The target is a Fido domain-containing protein from Hymenobacter.

Target sequence: MTWTEIERLTELVQELPPVRQQSSQQLSQVMVSAHSTMIEGSRVTVLEAMDFLLGEAPVLGPGKPLEGYDMLGDHARALDLALERADARQLPGPAFLRELAAAVMRSTGRLTNTALGTVDPTQGDLRRNNVFIVGASSFPNAQKVPALVAALVGELRERMPAAATLREQLELAFEAHQRLVSIHPFNDGNGRTSRLLMNYVQRYYGQPLTIVFREDRQAYFEALEQSRVAEDLAVFMDFMRGQHRKSLTYQLSASVPRI

Starting binder sequence: MSEEEEYERIYDYVDDDSPLSLLKGLRRFARGDDDDESLEEFLSKLSDEEIENLLAILAFQLKEAEDEEDRKKLLRIYKKAKKYYYRRKRR

This is the structural model for those sequences.
């Protein structure tokens, strides 16, 4: 997968009539939210997500608990928030990250009591406890989290106005994702929040959104872990470049009026 | 460049491993050139996830279609693929 191919696919998207670009963006947004929540365990499929987000009244299928649709709805609203801020050219701050995290946890967040106080995910509270993911390397101590978040935000504010090329812009978006998820600043919702931060950075430049596809979840987790352990973004960048290419092909396919 | 030529350019970037190759493969069934058994054989080669993504694209194209004959072709393929998918998933 080459940057030349990504550039060419992006040109094809940009050459579409404006009405078709708008249509393909709509499908991309549904797929972003559907796949992002499925990565986190939702059983709501892409087709069900289209019915729920774009269709008529919500339909709850047999064996599909309300929590899956709540997560999807929260994610879609959080994505709208992120894209509105990007369209307004607003640079990120610590309040923005907490707002995204609060949004993804609005319907599913539950208070966590710790020795250092109560954490409320629906307010986007940073974790005050150490966290573990089975099979992954450890995350920073909770006491370091505020400083790490502030450093990430400061770098993004400095670097976002300076990224000029498609490659620079997409690599910055992928880096923002990887760094936020590696800090792991919340008790829950880190994956969804980090993917939303990436999409925000992409939209800030007018770039198409990257979907992380649910079917590629294992490779996604492996690329994240390998890049974090090696302290080297190359594996994650290669994986995400592939996901962006795949996302562009879906965006183009939605714009072709005949099969 | 005509609209049809632009779409063929897009399909020329398709390889066997991309989601666009799935749509290219379905064009013959939308025209009614092949029977239902051939469609199910085509779908049998796809993973559950590939069929789910394909159904999402077809459903979106169906919602966006303005021409009634195009809608009928899309609806025919969509219904058959959806029926196959749920039958396979429920085993």
């Amino acid at each position: 997968m080459t940057w030349t191919e990504i550039e060419r696919l992006t040109e094809l998207v940009q050459e579409l009539p404006p009405v078709r670009q708008q249509s393909s963006q709509q499908l991309s947004q549904v797929m972003v939210s559907a796949h992002s929540t499925m990565i986190e365990g939702s059983r709501v499929t892409v087709l069900e997500a289209m019915d729920f987000l774009l269709g008529e009244a919500p339909v709850l299928g047999p064996g599909k608990p309300l929590e899956g649709y709540d997560m999807l709805g929260d994610h879609a609203r959080a994505l709208d928030l992120a894209l509105e801020r990007a369209d307004a050219r607003q640079l990120p701050g610590p309040a923005f990250l907490r707002e995204l995290a609060a949004a993804v946890m609005r319907s599913t967040g539950r208070l966590t009591n710790t020795a250092l106080g109560t954490v409320d995910p629906t307010q986007g509270d940073l974790r005050r406890n150490n966290v573990f993911i089975v099979g992954a390397s450890s995350f920073p101590n909770a006491q370091k989290v505020p400083a790490l978040v502030a450093a990430l935000v400061g770098e993004l504010r400095e670097r976002m106005p300076a990224a000029a090329t498609l490659r620079e812009q997409l690599e910055l978006a992928f880096e923002a994702h990887q760094r936020l998820v590696s800090i792991h600043p919340f008790n829950d919702g880190n994956g969804r929040t980090s993917r939303l931060l990436m999409n925000y950075v992409q939209r800030y430049y007018g770039q198409p959104l990257t979907i992380v596809f649910r079917e590629d979840r294992q490779a996604y987790f492996e690329a994240l872990e390998q890049s974090r352990v090696a302290e080297d973004l190359a594996v994650f960048m290669d994986f995400m470049r592939g996901q962006h290419r795949k996302s562009l092909t879906y965006q183009l396919s939605a714009s072709v009026p005949r099969i | 460049m005509s609209e049809e030529e632009e779409y063929e350019r897009i399909y020329d970037y398709v390889d066997d491993d991309s989601p666009l190759s799935l749509l290219k493969g379905l064009r013959r069934f939308a025209r009614g050139d092949d029977d239902d058994e051939s469609l199910e054989e085509f779908l049998s080669k796809l993973s559950d996830e590939e069929i789910e993504n394909l159904l999402a694209i077809l459903a979106f194209q169906l919602k966006e279609a303005e021409d009634e004959e195009d809608r009928k072709k899309l609806l025919r393929i969509y219904k058959k693929a959806k029926k196959y998918y749920y039958r396979r998933k429920r085993r």

Nothing here is measured in a lab: all structures and outcomes are computed predictions.

## Tyr13 to Met

If the binder's Tyr13 is replaced with Met, binding will probably be unaffected. Tyr13, in the binder's first helix, lies against target Arg8, Leu9 and Leu12. Met keeps only the Leu12 contact, so the ring's broader coverage seems dispensable. The starting binder remains the best design so far.

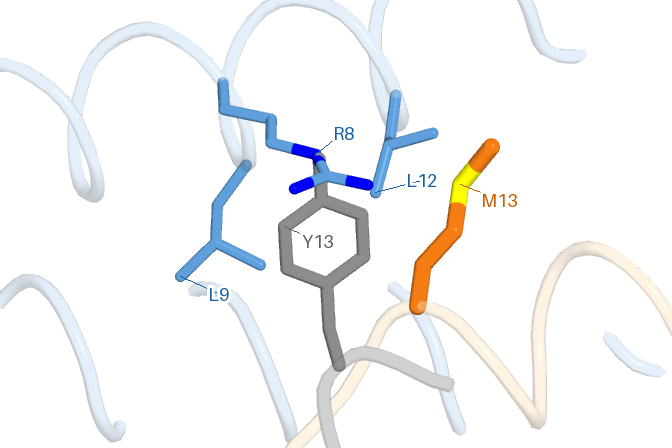
Tyr13 to Met near target Arg8, Leu9 and Leu12, with the old side chain gray, the new one orange and target residues blue. Dashes in these pictures mark polar contacts in a single prediction; only those that persist from model to model count as bonds in the text.

## Leu20 to Met

With Leu20 changed to Met, the complex is predicted to form as readily as before. In the second helix, Leu20 rests on target Thr249 and Ser253, while the flexible Met reaches Leu252, Ser253 and Val256. Losses elsewhere, including a hydrogen bond from binder Gln61, may offset the new packing. Leu stays.

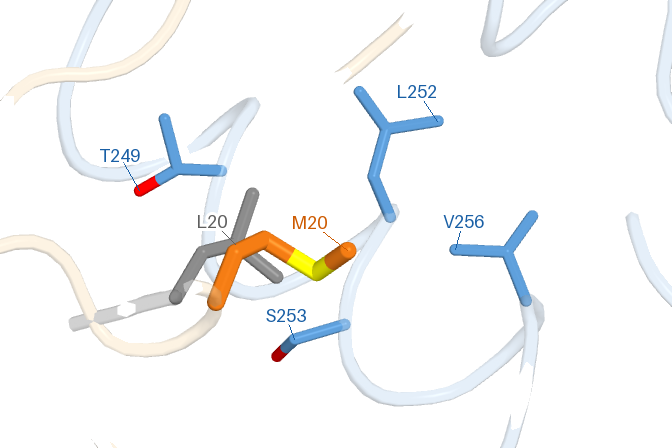
Leu20 to Met, with target Thr249, Leu252, Ser253 and Val256.

## Leu58 to Val

Set against the best design so far, the Leu58 to Val variant is indistinguishable in predicted binding. This fourth-helix Leu only grazes target Ile259, and the shorter Val makes no lasting contact. There is apparently little to lose, and Val is not adopted.

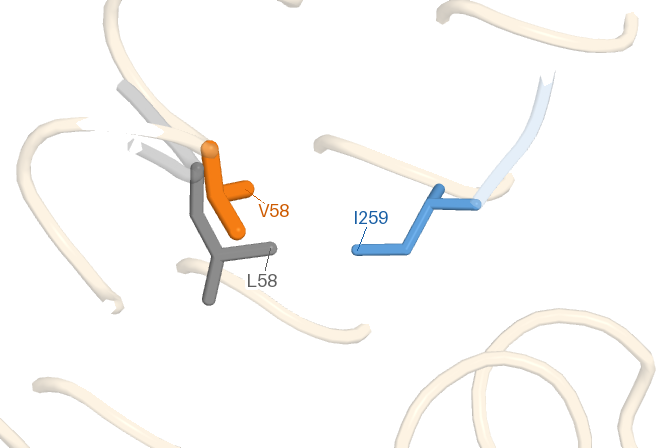
Leu58 to Val, with target Ile259.

## Tyr13 to Gln and Leu58 to Ile

After Tyr13 to Gln and Leu58 to Ile together, modelled binding appears unchanged. Gln13 still touches target Leu12, and its amide hydrogen-bonds to Arg8 where the ring used to pack. Ile58 has no stable contact with the target. Their separate effects are unknown, and neither is kept.

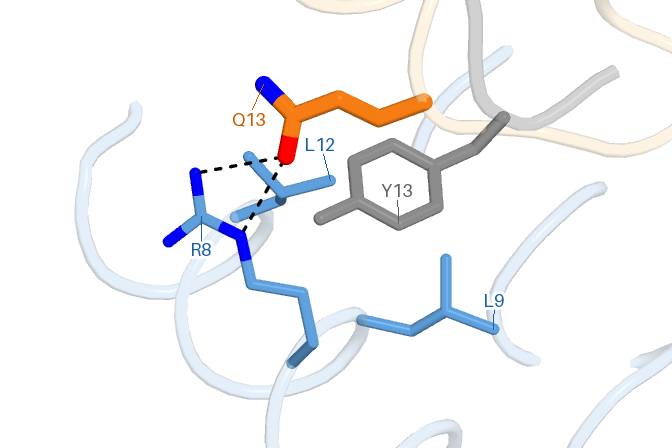
Tyr13 to Gln, with target Arg8, Leu9 and Leu12.

## Tyr13 to Leu

Replacing Tyr13 with Leu would probably leave binding as it is. Like Met and Gln, Leu holds on to target Leu12 but gives up Leu9. Nearby, the salt bridge to target Arg245 passes from binder Asp15 to Asp16. Position 13 looks tolerant, and Tyr remains.

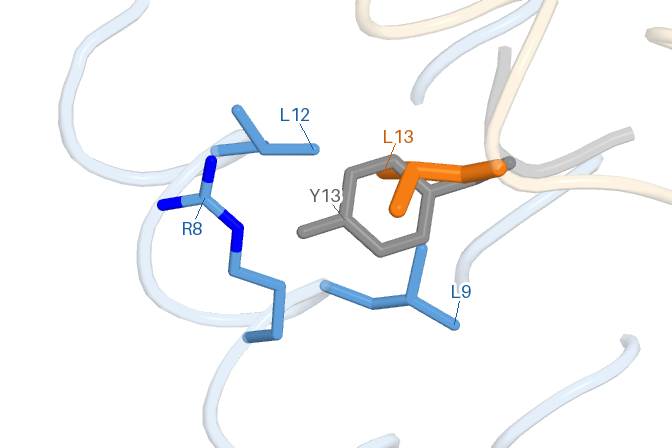
Tyr13 to Leu, with target Arg8, Leu9 and Leu12.

## Glu6 to Leu

When Glu6 becomes Leu, the complex is predicted to form more readily. Glu6, in the first helix, barely reaches target Glu15 and Leu16, whereas Leu packs against both. A nonpolar side chain plausibly suits Leu16 and the carbon stem of Glu15, and it removes a negative charge near that acid. Elsewhere, binder Leu26 and Ile77 gain contact with target Ile259, though Glu3 loses its salt bridge to target Arg20. This becomes the best design so far.

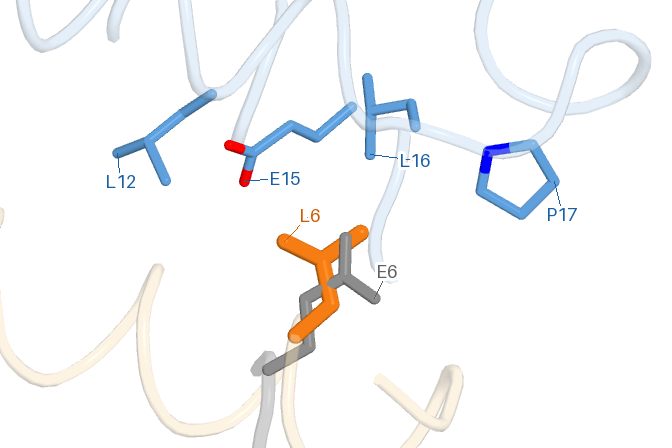
Glu6 to Leu, with target Leu12, Glu15, Leu16 and Pro17.

## Arg9 to Ser

The Arg9 to Ser variant matches the best design so far in predicted binding. Arg9, also in the first helix, forms a salt bridge with target Glu15, while Ser merely brushes target Arg8. The bridge seems to add little, as is common when water competes for charged groups. Arg is retained.

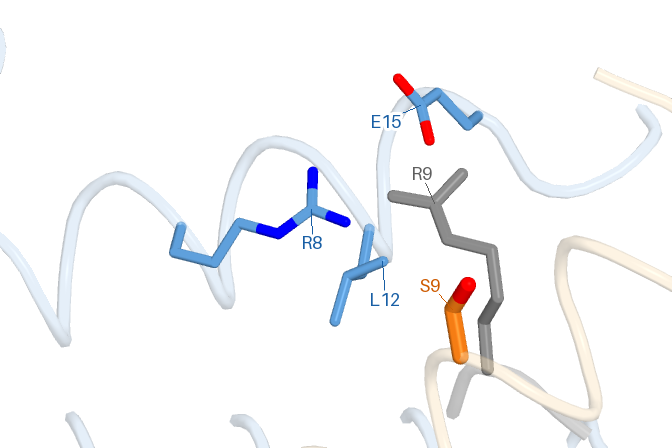
Arg9 to Ser, with target Arg8, Leu12 and Glu15.

## Ala65 to Leu

Predicted binding after Ala65 to Leu is about the same. Neither side chain makes a sustained target contact from this binder loop. Extra hydrophobic bulk presumably needs a surface to lie against, and the replacement is dropped.

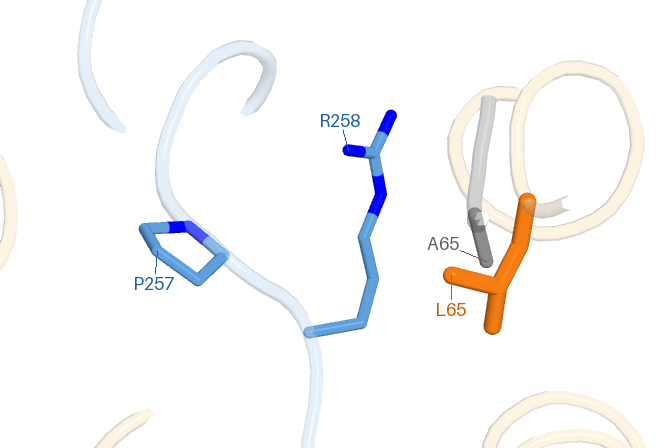
Ala65 to Leu, with target Pro257 and Arg258.

## Gln61 to Phe

If Gln61 is replaced with Phe, binding will probably be severely compromised. From the fourth helix, Gln61 hydrogen-bonds to the backbone of target Ser253 and Val256, where a helix gives way to the C-terminal tail. Phe is bulkier and cannot make those bonds. The variant cannot be placed reliably on the target, so its contacts offer no explanation. Gln stays.

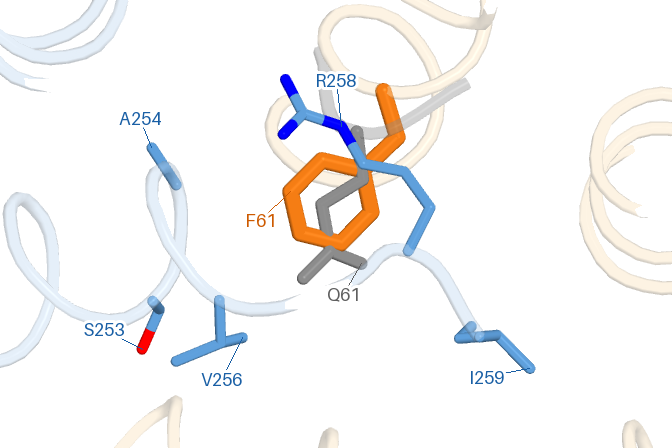
Gln61 to Phe, with target Ser253, Ala254, Val256, Arg258 and Ile259.

## Arg27 to Val

With Arg27 changed to Val, the complex is expected to form less readily. Both side chains touch target Ile259 from the second helix, but binder Pro19, Leu20 and Leu26 each lose a contact in the variant. Val is short and less comfortable in helices, so it may disturb how this whole helix sits. It is not kept.

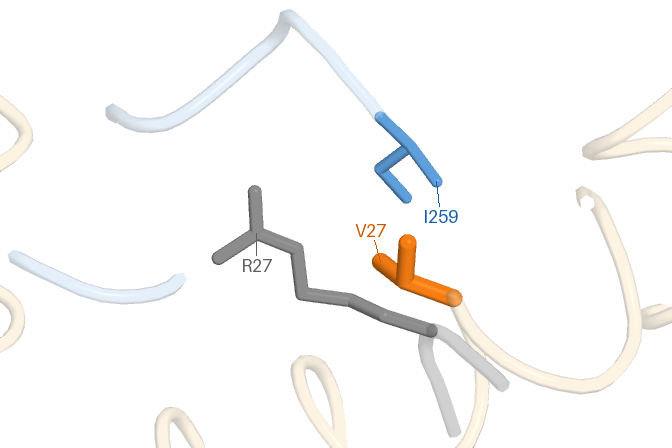
Arg27 to Val, with target Ile259.

## Gln61 to Tyr

Against the best design so far, the Gln61 to Tyr variant is far inferior in predicted binding. Tyr preserves the hydrogen bonds to the backbone of target Ser253 and Val256 and also packs against Val256, Pro257 and Ile259, so the contacts do not explain the drop. Since Phe also fares badly, the site may accommodate a slender amide better than a ring. Gln again stays.

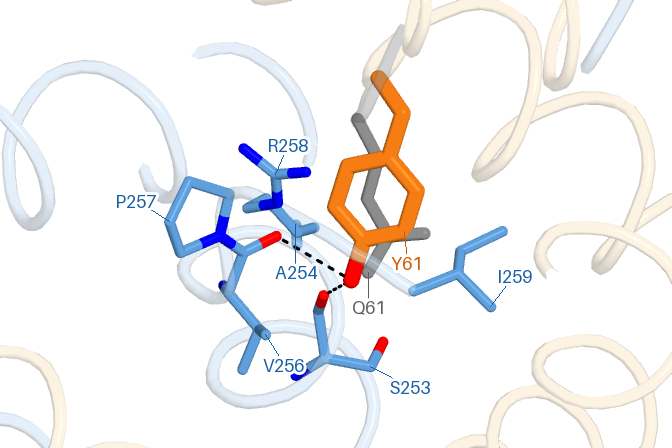
Gln61 to Tyr, with target Ser253, Ala254 and Val256 through Ile259.

## Leu23 to Val

After Leu23 to Val, modelled binding appears unchanged. Leu23, in the second helix, rests on target Ser253, and Val touches Ile259 instead. Binder Pro19 and Leu20 also lose their interactions with Ser253, at no evident overall cost. Leu is retained.

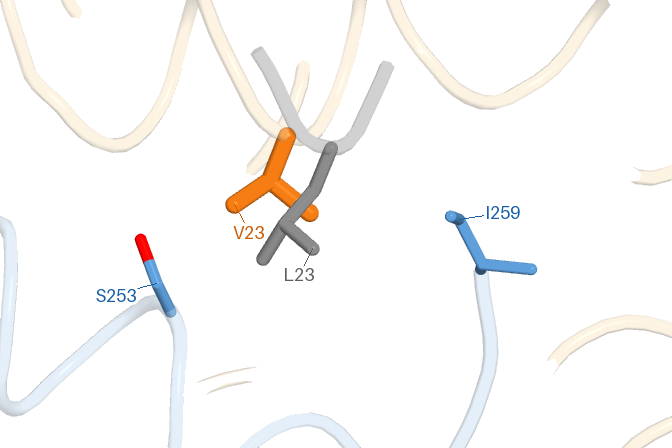
Leu23 to Val, with target Ser253 and Ile259.

## Tyr7 to Trp

Replacing Tyr7 with Trp would probably improve binding. Tyr7, in the first helix, hydrogen-bonds to target Arg20 and lies against Val256 and Pro257. Trp gives up that bond but extends the packing to Arg258, and its larger ring plausibly covers the tail better. Salt bridges also return between binder Glu3 and target Arg20 and between binder Glu49 and target Arg214. Trp7 joins Leu6 in the best design so far.

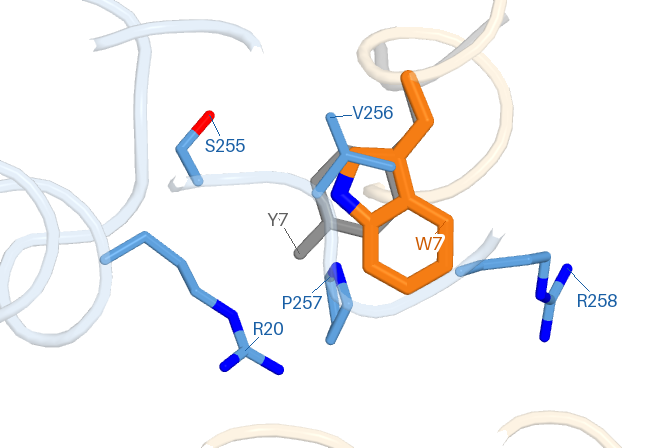
Tyr7 to Trp, with target Arg20 and Ser255 through Arg258.

## Leu20 to Met and Glu49 to Asp

With both Leu20 to Met and Glu49 to Asp, the complex is predicted to form more readily. Met20 touches target Ser253, as Leu does. In the fourth helix, Asp49 keeps the salt bridge to target Arg214 and the contact with Glu215, though it now sits close to that residue's like charge. Binder Leu74 gains contact with target Arg258.

These small shifts do not clearly explain the gain. Met20 alone makes no difference in the starting binder, but neither replacement is tested alone in this background, so the credit belongs to the pair. Both are carried forward.

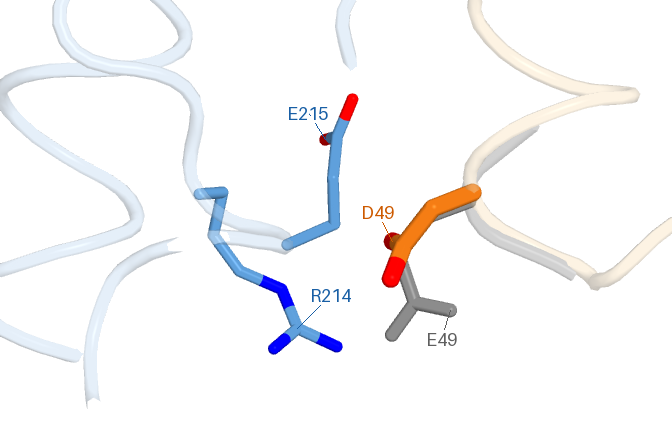
Glu49 to Asp, with target Arg214 and Glu215.

## Pro19 to Ala

The Pro19 to Ala variant falls far below the best design so far in predicted binding. Near the start of the second helix, Pro19 nestles against target Thr249, Tyr250 and Ser253, while Ala reaches only Thr249. Binder Leu6 also loses target Glu15 and Leu16. The proline ring probably both fills this spot and stiffens the backbone, helping position the first helix. Pro stays.

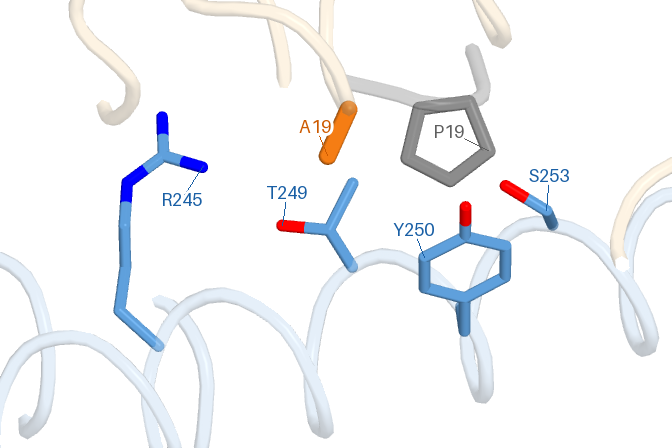
Pro19 to Ala, with target Arg245, Thr249, Tyr250 and Ser253.

## Leu23 to Ile

Predicted binding after Leu23 to Ile is sharply reduced. Leu23 now only skims target Ser253 and Ile259, and Ile similarly skims Ser253 and Val256. The larger changes lie elsewhere: binder Trp7 loses target Arg258, and binder Tyr11 loses both Val256 and its hydrogen bond to the Arg258 backbone. Ile may unsettle the tail indirectly. Branching near the backbone is an incomplete explanation, since Val shares it and is tolerated in an earlier background. Leu remains.

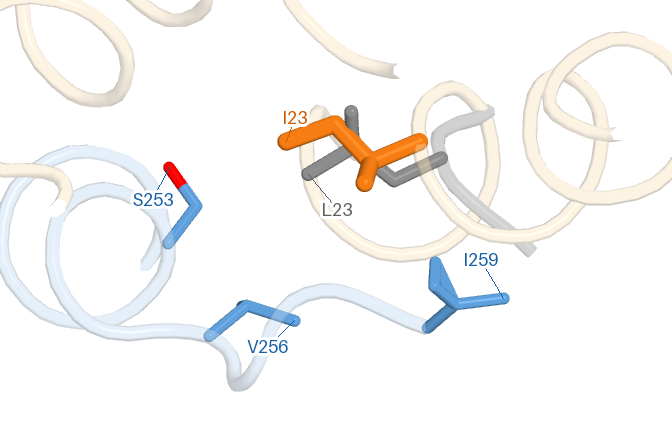
Leu23 to Ile, with target Ser253, Val256 and Ile259.

## Ala56 to Gly

If Ala56 is replaced with Gly, binding will probably be weakened. The Ala methyl group, on the fourth helix, sits against target Val46, whereas Gly makes only glancing contact with Val46, Leu47 and Met50. Gly likely leaves a gap and loosens the helix. Binder Glu4, Trp7 and Tyr11 also lose contacts with the target's tail. Ala is kept.

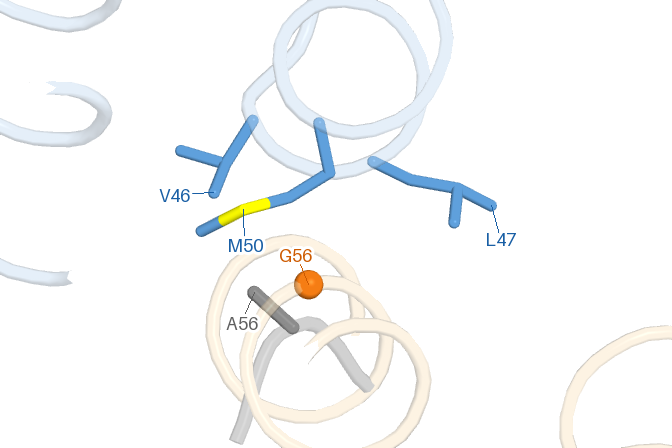
Ala56 to Gly, with target Val46, Leu47 and Met50.

## The resulting design

The best design overall carries Glu6 to Leu, Tyr7 to Trp, Leu20 to Met and Glu49 to Asp. Its predicted binding is far better than the starting binder's, and its interface is modelled with confidence.

Final binder sequence: MSEEELWERIYDYVDDDSPMSLLKGLRRFARGDDDDESLEEFLSKLSDDEIENLLAILAFQLKEAEDEEDRKKLLRIYKKAKKYYYRRKRR

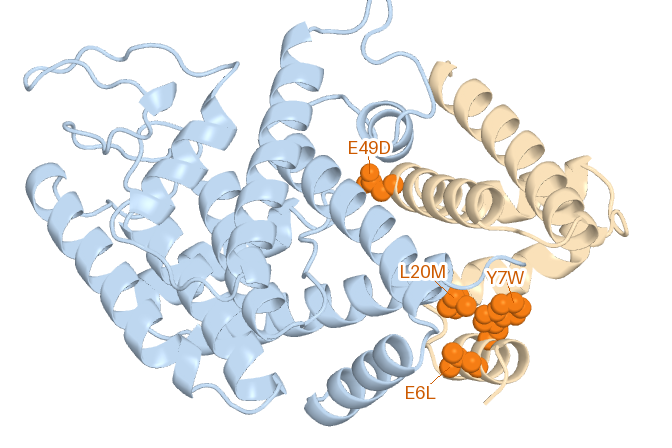
The final complex, with the target pale blue, the binder pale orange and the side chains that differ from the start shown as orange spheres.

## What the target wants

The predictions favor a binder that grips the target's last helix and tail from several sides. This calls for a large aromatic at binder position 7 against target Val256 through Arg258, proline at 19 against Thr249, Tyr250 and Ser253, and glutamine at 61 to bond with the backbone. They also favor a nonpolar side chain at 6 beside target Leu16, Ala at 56 against Val46, Arg at 27 by Ile259, and Met20 and Asp49 as a pair.

Binder Asn53 hydrogen-bonds to target His35 and Glu215, and binder Phe60 fills a patch including Leu27 and Met50, but their importance is untested. Positions 9, 13, 58 and 65 tolerate the replacements tried. The predictions argue against aromatic rings at 61, Ala at 19, Ile at 23, Val at 27 and Gly at 56.